User: The target is a DUF1493 family protein from Yersinia, possibly a single domain of it: MVTDSDIEQRVIELFKKELPLVTTITFKKIPIKVDSVLQENFDFEDISDAADSYFKVFEVNYDNFDWRNYFPWKGKGFFSSKDPIQDKKPLTIRMFVESAKAGRWLYD

The starting design is an antibody Fv, numbered sequentially along each chain: VH: EVQLVESGGGLVQPGGSLRLSCATSGYTDGFYYIHWMRQAPGKGLEWVAGINVEFGTASHNQRFMDRFTISVDKSTSTAYMQMNSLRAEDTAVYYCARKPMLIFSSPGDSRGVWGQGTLVTVSS VL: DIQMTQSPSSLSASVGDRVTITCRASQDISKRLNWYQQKPGKAPKLLIYYADSLQSGVPSRFSGSGSGTDYTLTISSLQPEDFATYYCQQYRGGPWTFGQGTKVEIK

Folding the sequences together gives this model.
Amino acid sequence: MVTDSDIEQRVIELFKKELPLVTTITFKKIPIKVDSVLQENFDFEDISDAADSYFKVFEVNYDNFDWRNYFPWKGKGFFSSKDPIQDKKPLTIRMFVESAKAGRWLYD
Amino acid sequence: EVQLVESGGGLVQPGGSLRLSCATSGYTDGFYYIHWMRQAPGKGLEWVAGINVEFGTASHNQRFMDRFTISVDKSTSTAYMQMNSLRAEDTAVYYCARKPMLIFSSPGDSRGVWGQGTLVTVSS
Amino acid sequence: DIQMTQSPSSLSASVGDRVTITCRASQDISKRLNWYQQKPGKAPKLLIYYADSLQSGVPSRFSGSGSGTDYTLTISSLQPEDFATYYCQQYRGGPWTFGQGTKVEIK
Repeated sequence: MVTDSDIEQRVIELFKKELPLVTTITFKKIPIKVDSVLQENFDFEDISDAADSYFKVFEVNYDNFDWRNYFPWKGKGFFSSKDPIQDKKPLTIRMFVESAKAGRWLYD
Repeated sequence: EVQLVESGGGLVQPGGSLRLSCATSGYTDGFYYIHWMRQAPGKGLEWVAGINVEFGTASHNQRFMDRFTISVDKSTSTAYMQMNSLRAEDTAVYYCARKPMLIFSSPGDSRGVWGQGTLVTVSS
Repeated sequence: DIQMTQSPSSLSASVGDRVTITCRASQDISKRLNWYQQKPGKAPKLLIYYADSLQSGVPSRFSGSGSGTDYTLTISSLQPEDFATYYCQQYRGGPWTFGQGTKVEIK
């Protein structure tokens, strides 16, 4: 029997495997956390590749999924220390976890 | 059906510049990449750069970043590659192609849709 | 950069033979692997994407397999039109890279 805890672990493992390693400018590894905003550390190509794998493996209904809700994500200015104000929704691994439990994308 | 047509190739002297175009036609969603590949005569394939047509975000092969840049005009669905400081080793057929998306691909969307190529010859 | 190593570099085979081409990545590419066929003077044609998914319009004698670092293209019964050069290509990350190619010649 596949449990909700088993689904969660499998989704997290998929994203850890599918997303590239991210380091700071000081070369420290950034861990991938369930509630971290994926757009802060990964570009659209990385996230979309991982999401495609996710939708295929977990067979989640994606009729309501729209990338325009999440991208483009604003980066910091070249010399700015302040985070820009985003006008797009954050995307997290938890959103994929909850959608897998439901069998459909929950957030659009 | 989706078609890609490269243009802008030709003969140029070393140190010269060319701008390649990759025009798409037919139905596409807005969520795809155009990638540039090249193939020197008698040699294998090499990836040069890619760009997302909807968002304009690009990735480059670092071997070429200092000389080649890509851009896109979303309104005409045309990707461009500006090639500067050309060298003899840049002589190749340059192809553009779409990156396949496993689930979000529209009918006819795949990296199986390559343009015919445009020849760039860098020679004295 | 992720290095892609194809084996063999070339092979000779007869019509009807089973042909196997391998591609090894220098690191795990999580099935982000395409197989292309290229005939002289033509653009490459996509055969297999995501390691094992057959592209529309491609004959079923072509198949792909593999995971992690090791991938295989198989032609179950070689036909005269399959005489070409075959390339693997990863799109996992960094610069996309191709194998050096495998030329399939008719014996």

How does it sit on the target?

Model: The prediction cannot place it reliably. All structures and binding outcomes here are computed, not measured.

User: Give me a call on light-chain Arg32Tyr: keep, cut, or indifferent?

Model: Indifferent; predicted binding is flat. The new CDR-L1 tyrosine lies against target Glu18 and Asp49, hydrogen-bonding to Glu18 and the backbone of Asp49 and Ala50. These contacts bring no clear gain, so the start remains the parent.

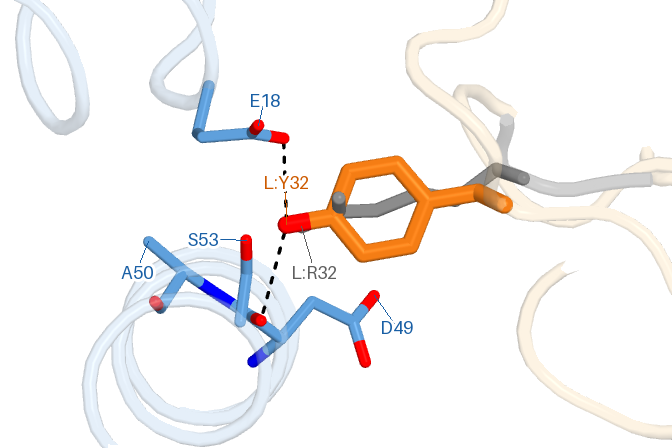
Light-chain Arg32Tyr near target Glu18 and Asp49, with the old side chain gray, the new orange and the target blue. Here and below, any dashes link polar atoms that lie close in one sampled model; a bond that most other predictions lack is treated as absent in the text.

User: How does heavy-chain Phe104Lys + light-chain Asp52Glu stack up against the parent?

Model: Roughly level in the prediction, so neither swap stays. The CDR-H3 lysine only grazes target Phe65, and the CDR-L2 glutamate finds no lasting partner.

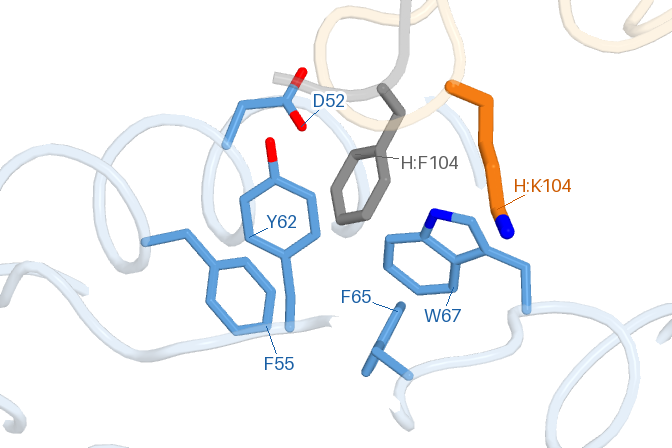
Heavy-chain Phe104Lys with target Tyr62, Phe65 and Trp67.

User: After heavy-chain Leu102Phe + light-chain Asp28Ser, does the binder bind more or less avidly?

Model: Apparently neither; modelled binding looks unchanged, and the parent stands. The CDR-H3 phenylalanine rests against target Asp52 and Lys56, and its backbone hydrogen-bonds to Asp52. The CDR-L1 serine makes no consistent contact.

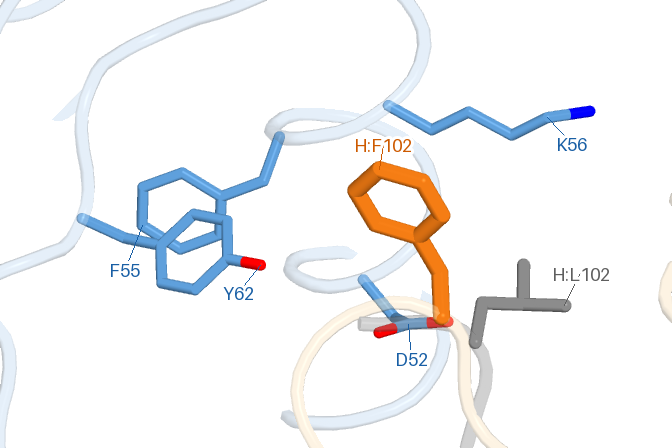
Heavy-chain Leu102Phe with target Asp52 and Lys56.

User: How's binding affected by heavy-chain Met101Ile + light-chain Arg32Lys?

Model: Positively, by prediction, and this becomes the parent. Where the start had no dependable placement, the CDR-H3 isoleucine now meets target Phe44 and the lysine forms a salt bridge with target Glu18. A greasy side chain against a ring and a positive charge beside an acid both make sense, but neither swap can be credited alone.

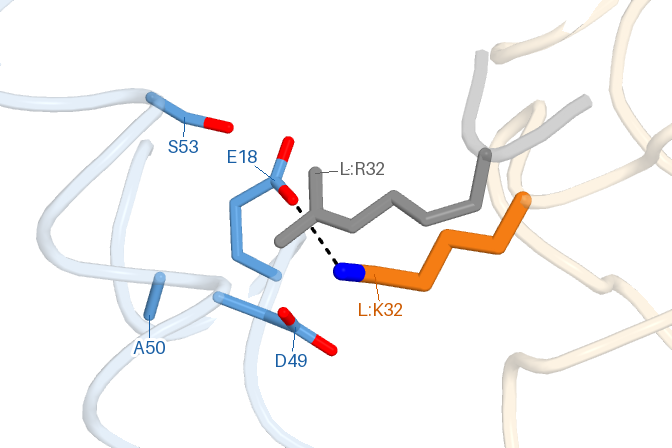
Light-chain Arg32Lys with target Glu18 and Asp49.

User: Compare heavy-chain Glu54Asp + Ile103Leu with the parent: which binds more tightly?

Model: The parent is predicted to, and stays. Its Glu54 in CDR-H2 pairs with target Arg68, while Ile103 in CDR-H3 nestles against target Phe55, Tyr62 and Phe65 and makes a backbone hydrogen bond to target Asp52. The variant cannot be placed reliably. Shorter reach at 54, shifted branching at 103, or both may be responsible.

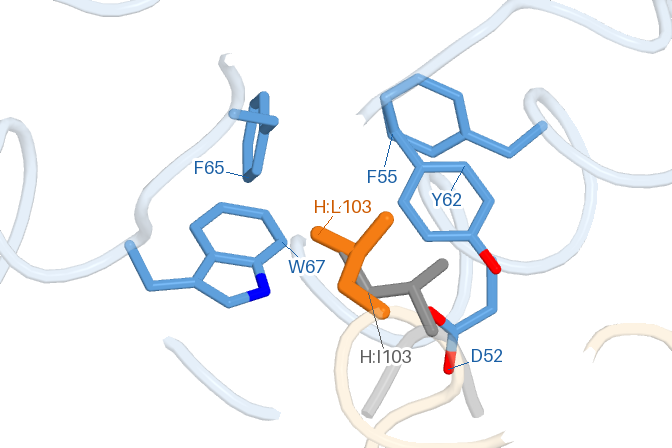
Heavy-chain Ile103Leu with target Phe55, Tyr62 and Phe65.

User: Your call on heavy-chain His35Arg + Ile103Lys?

Model: Cut; predicted binding worsens, and the pose again becomes uncertain. His35 in CDR-H1 hydrogen-bonds to target Glu45 in the parent, and arginine may be too long there. Lysine brings charge to the aromatic patch that isoleucine occupies. Either could do the damage.

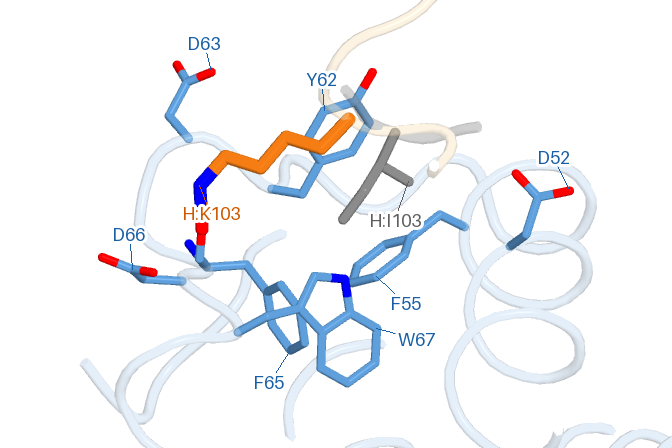
Heavy-chain Ile103Lys with target Asp52, Phe55 and Tyr62.

User: How does heavy-chain Thr57Leu stack up?

Model: Ahead in the prediction, making it the new parent. Threonine at this CDR-H2 position has no stable contact, whereas leucine reaches target Phe44, probably burying more hydrophobic surface. Heavy-chain Phe55 also picks up target Arg68, though heavy-chain Ile103 loses target Phe65.

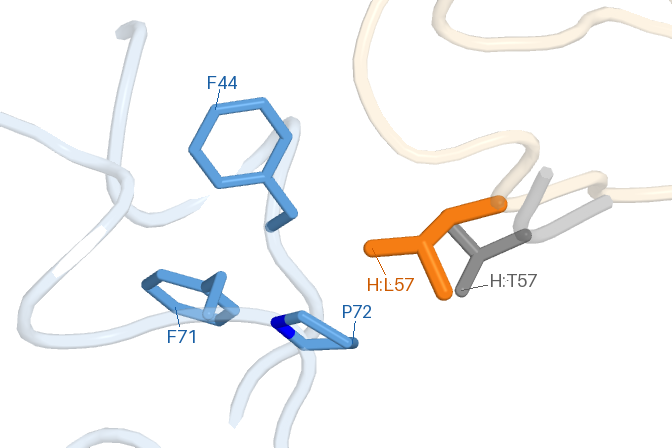
Heavy-chain Thr57Leu with target Phe44, Phe71 and Pro72.

User: After heavy-chain Phe55Leu, is binding more or less avid?

Model: Less avid, the model suggests, so phenylalanine stays. Its ring in CDR-H2 spans target Phe44, Trp67, Arg68, Phe71 and Pro72. Leucine retains only Phe44 and Phe71, so this site seems to need a broad, flat side chain as well as a hydrophobic one.

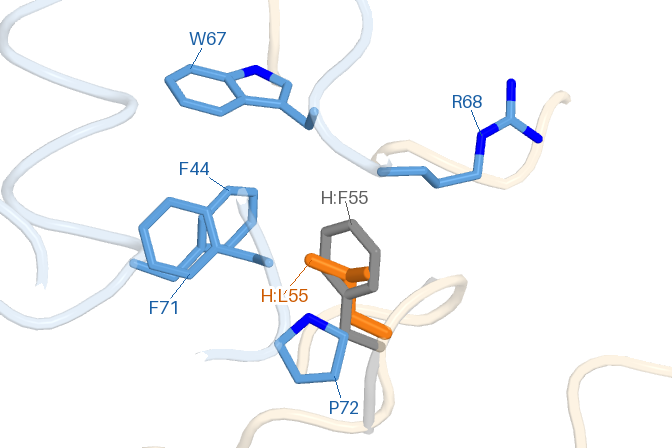
Heavy-chain Phe55Leu with target Phe44, Trp67, Arg68, Phe71 and Pro72.

User: How's binding affected by heavy-chain Tyr33Phe?

Model: Positively, as modelled, and the swap carries forward. The CDR-H1 ring stays against target Phe44 and Glu45 but gives up its hydrogen bond to target Ser48, which heavy-chain Ile101 now touches. Perhaps the hydroxyl crowds that spot, or its bond does not repay the cost of shedding water.

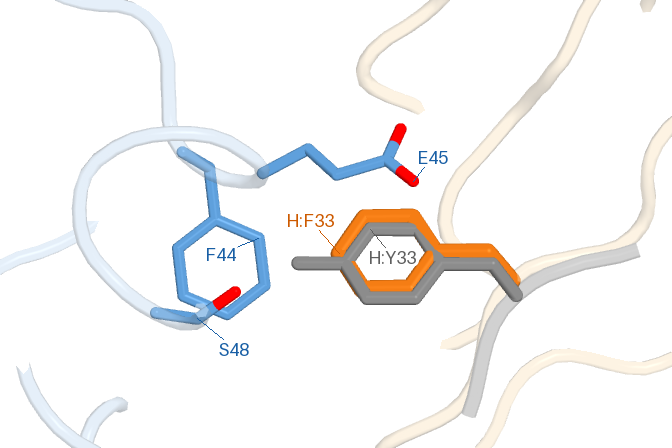
Heavy-chain Tyr33Phe with target Phe44, Glu45 and Ser48.

User: Which binds more tightly, light-chain Tyr91Gly or the parent?

Model: Neither; their predictions look equivalent, and tyrosine stays. Both residues merely brush target Asp49, so this CDR-L3 ring appears to contribute little.

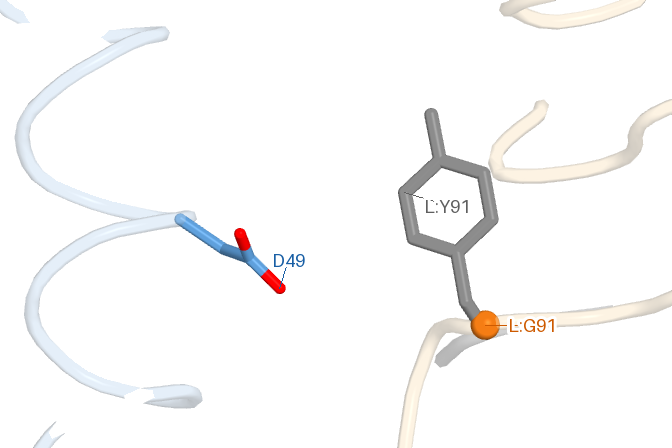
Light-chain Tyr91Gly with target Asp49.

User: Heavy-chain Phe104Leu: keep, cut, or indifferent?

Model: Indifferent; computed binding is flat, so the parent holds. Phenylalanine touches target Tyr62, Phe65 and Trp67, while leucine only skims Trp67. The contacts don't explain why that loss costs so little.

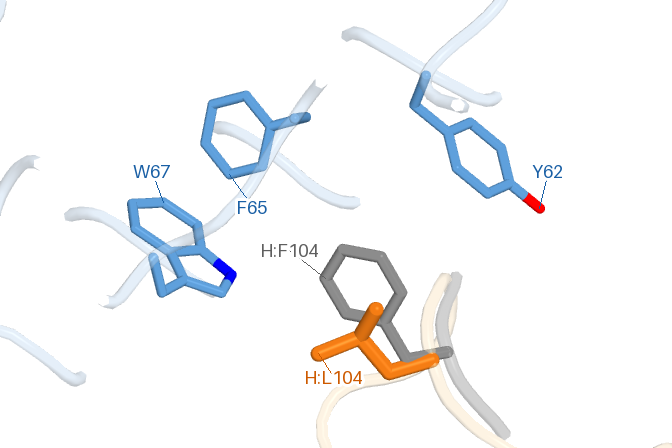
Heavy-chain Phe104Leu with target Tyr62, Phe65 and Trp67.

User: Where does heavy-chain Asn52Ser + Pro107Arg stand against the parent?

Model: Ahead on predicted binding, and both swaps carry forward. Serine in CDR-H2 touches target Phe44 just as asparagine does, and neither residue at 107 in CDR-H3 holds onto the target. Heavy-chain Glu54 even loses its salt bridge to target Arg68, and heavy-chain Ile101 leaves target Ser48. The contacts reveal neither the reason for the gain nor the swap behind it.

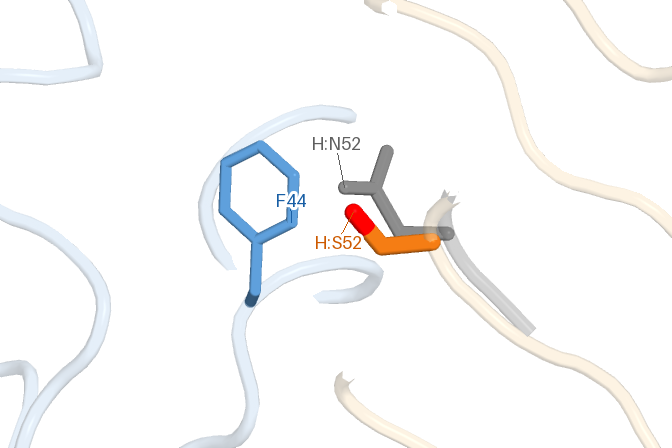
Heavy-chain Asn52Ser with target Phe44.

User: More or less avid after heavy-chain Phe33Val + light-chain Tyr91Phe?

Model: Less, by prediction, so both are dropped. Valine keeps target Glu45 but loses Phe44, while position 91 still only brushes target Asp49. Heavy-chain Glu54 regains target Arg68 and heavy-chain Phe104 regains target Tyr62, without rescuing the design. Since 91 tolerates even glycine, the missing ring at 33 is the likelier cause, though it is not isolated.

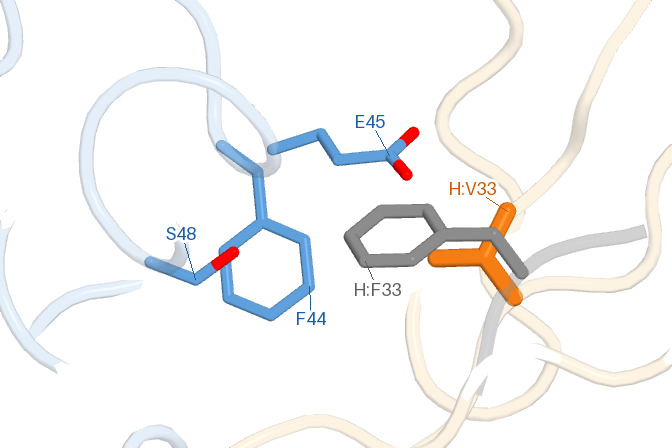
Heavy-chain Phe33Val with target Phe44, Glu45 and Ser48.

User: How's binding affected by heavy-chain Leu102Phe + Asp109Gly?

Model: It isn't, really, in the model, and the parent stays. Phenylalanine preserves the backbone hydrogen bond to target Asp52 but loses leucine's snug contact with it. Position 109 in CDR-H3 stays clear of the target, and heavy-chain Arg111 comes near the like-charged target Lys56. The backbone may matter more than the side chain at 102.

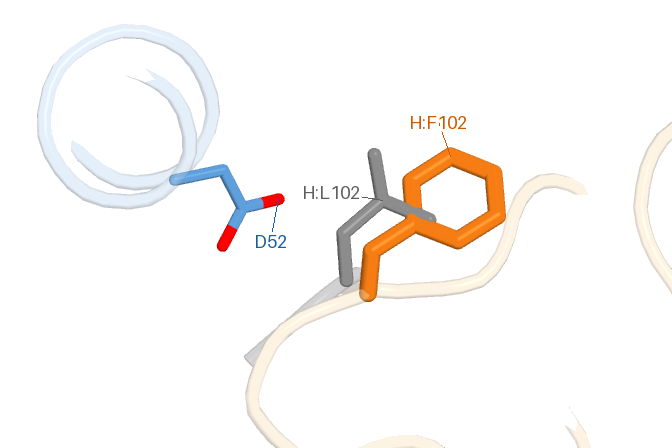
Heavy-chain Leu102Phe with target Asp52.

User: Which binds more tightly, heavy-chain Phe33Trp or the parent?

Model: The parent, according to the prediction. Tryptophan keeps target Phe44 and Glu45 and adds Ser48. Tyrosine also reaches Ser48 and also trails phenylalanine, suggesting room for a plain ring and little more.

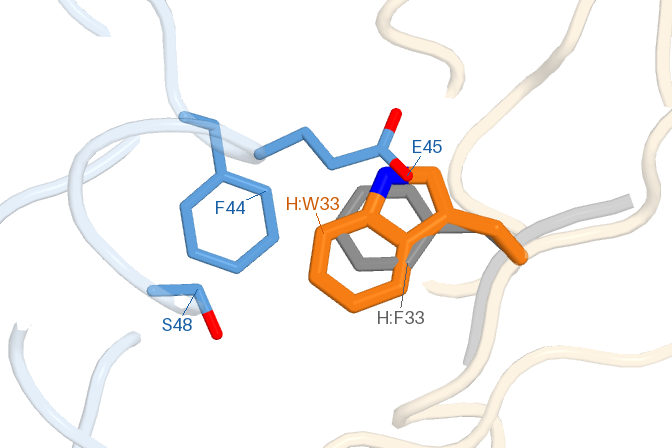
Heavy-chain Phe33Trp with target Phe44, Glu45 and Ser48.

User: Which design comes out best, and what does this target want?

Model: The best carries heavy-chain Tyr33Phe + Asn52Ser + Thr57Leu + Met101Ile + Pro107Arg and light-chain Arg32Lys. It is predicted to bind far better than the start, with a confidently modelled interface.

Its sequence is: VH: EVQLVESGGGLVQPGGSLRLSCATSGYTDGFYFIHWMRQAPGKGLEWVAGISVEFGLASHNQRFMDRFTISVDKSTSTAYMQMNSLRAEDTAVYYCARKPILIFSSRGDSRGVWGQGTLVTVSS VL: DIQMTQSPSSLSASVGDRVTITCRASQDISKKLNWYQQKPGKAPKLLIYYADSLQSGVPSRFSGSGSGTDYTLTISSLQPEDFATYYCQQYRGGPWTFGQGTKVEIK

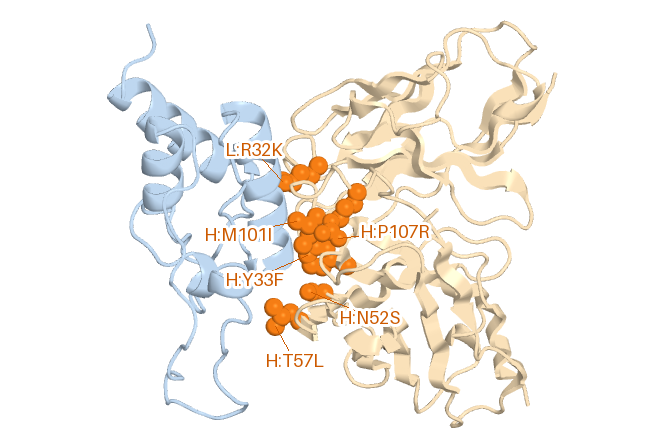
The final complex, with the target pale blue, the binder pale orange and side chains that differ from the start as orange spheres.

The predictions favor hydrophobic cover around target Phe44, on a helix, and the nearby Trp67, Phe71 and Pro72. On the heavy chain, that means phenylalanine at 33 and 55 and leucine at 57, supported by Phe31 and Ile101. Heavy-chain Ile103 fits against target Phe55 and Tyr62, and the backbone at 102 and 103 hydrogen-bonds to target Asp52.

The target's acids take positive or hydrogen-bonding partners. Heavy-chain Lys99 bridges target Glu45 and Asp49, and heavy-chain His35 bonds to Glu45. Light-chain Lys32 and Tyr50 engage target Glu18, while light-chain Ser30 and Arg92 hold the neighboring backbone.

The predictions disfavor a smaller side chain at heavy-chain 55 and a larger ring at 33. Valine at 33 and replacements at heavy-chain 35, 54 and 103 also look risky, though these appear only in paired swaps. Heavy-chain 102 and 104 and light-chain 91 seem more forgiving.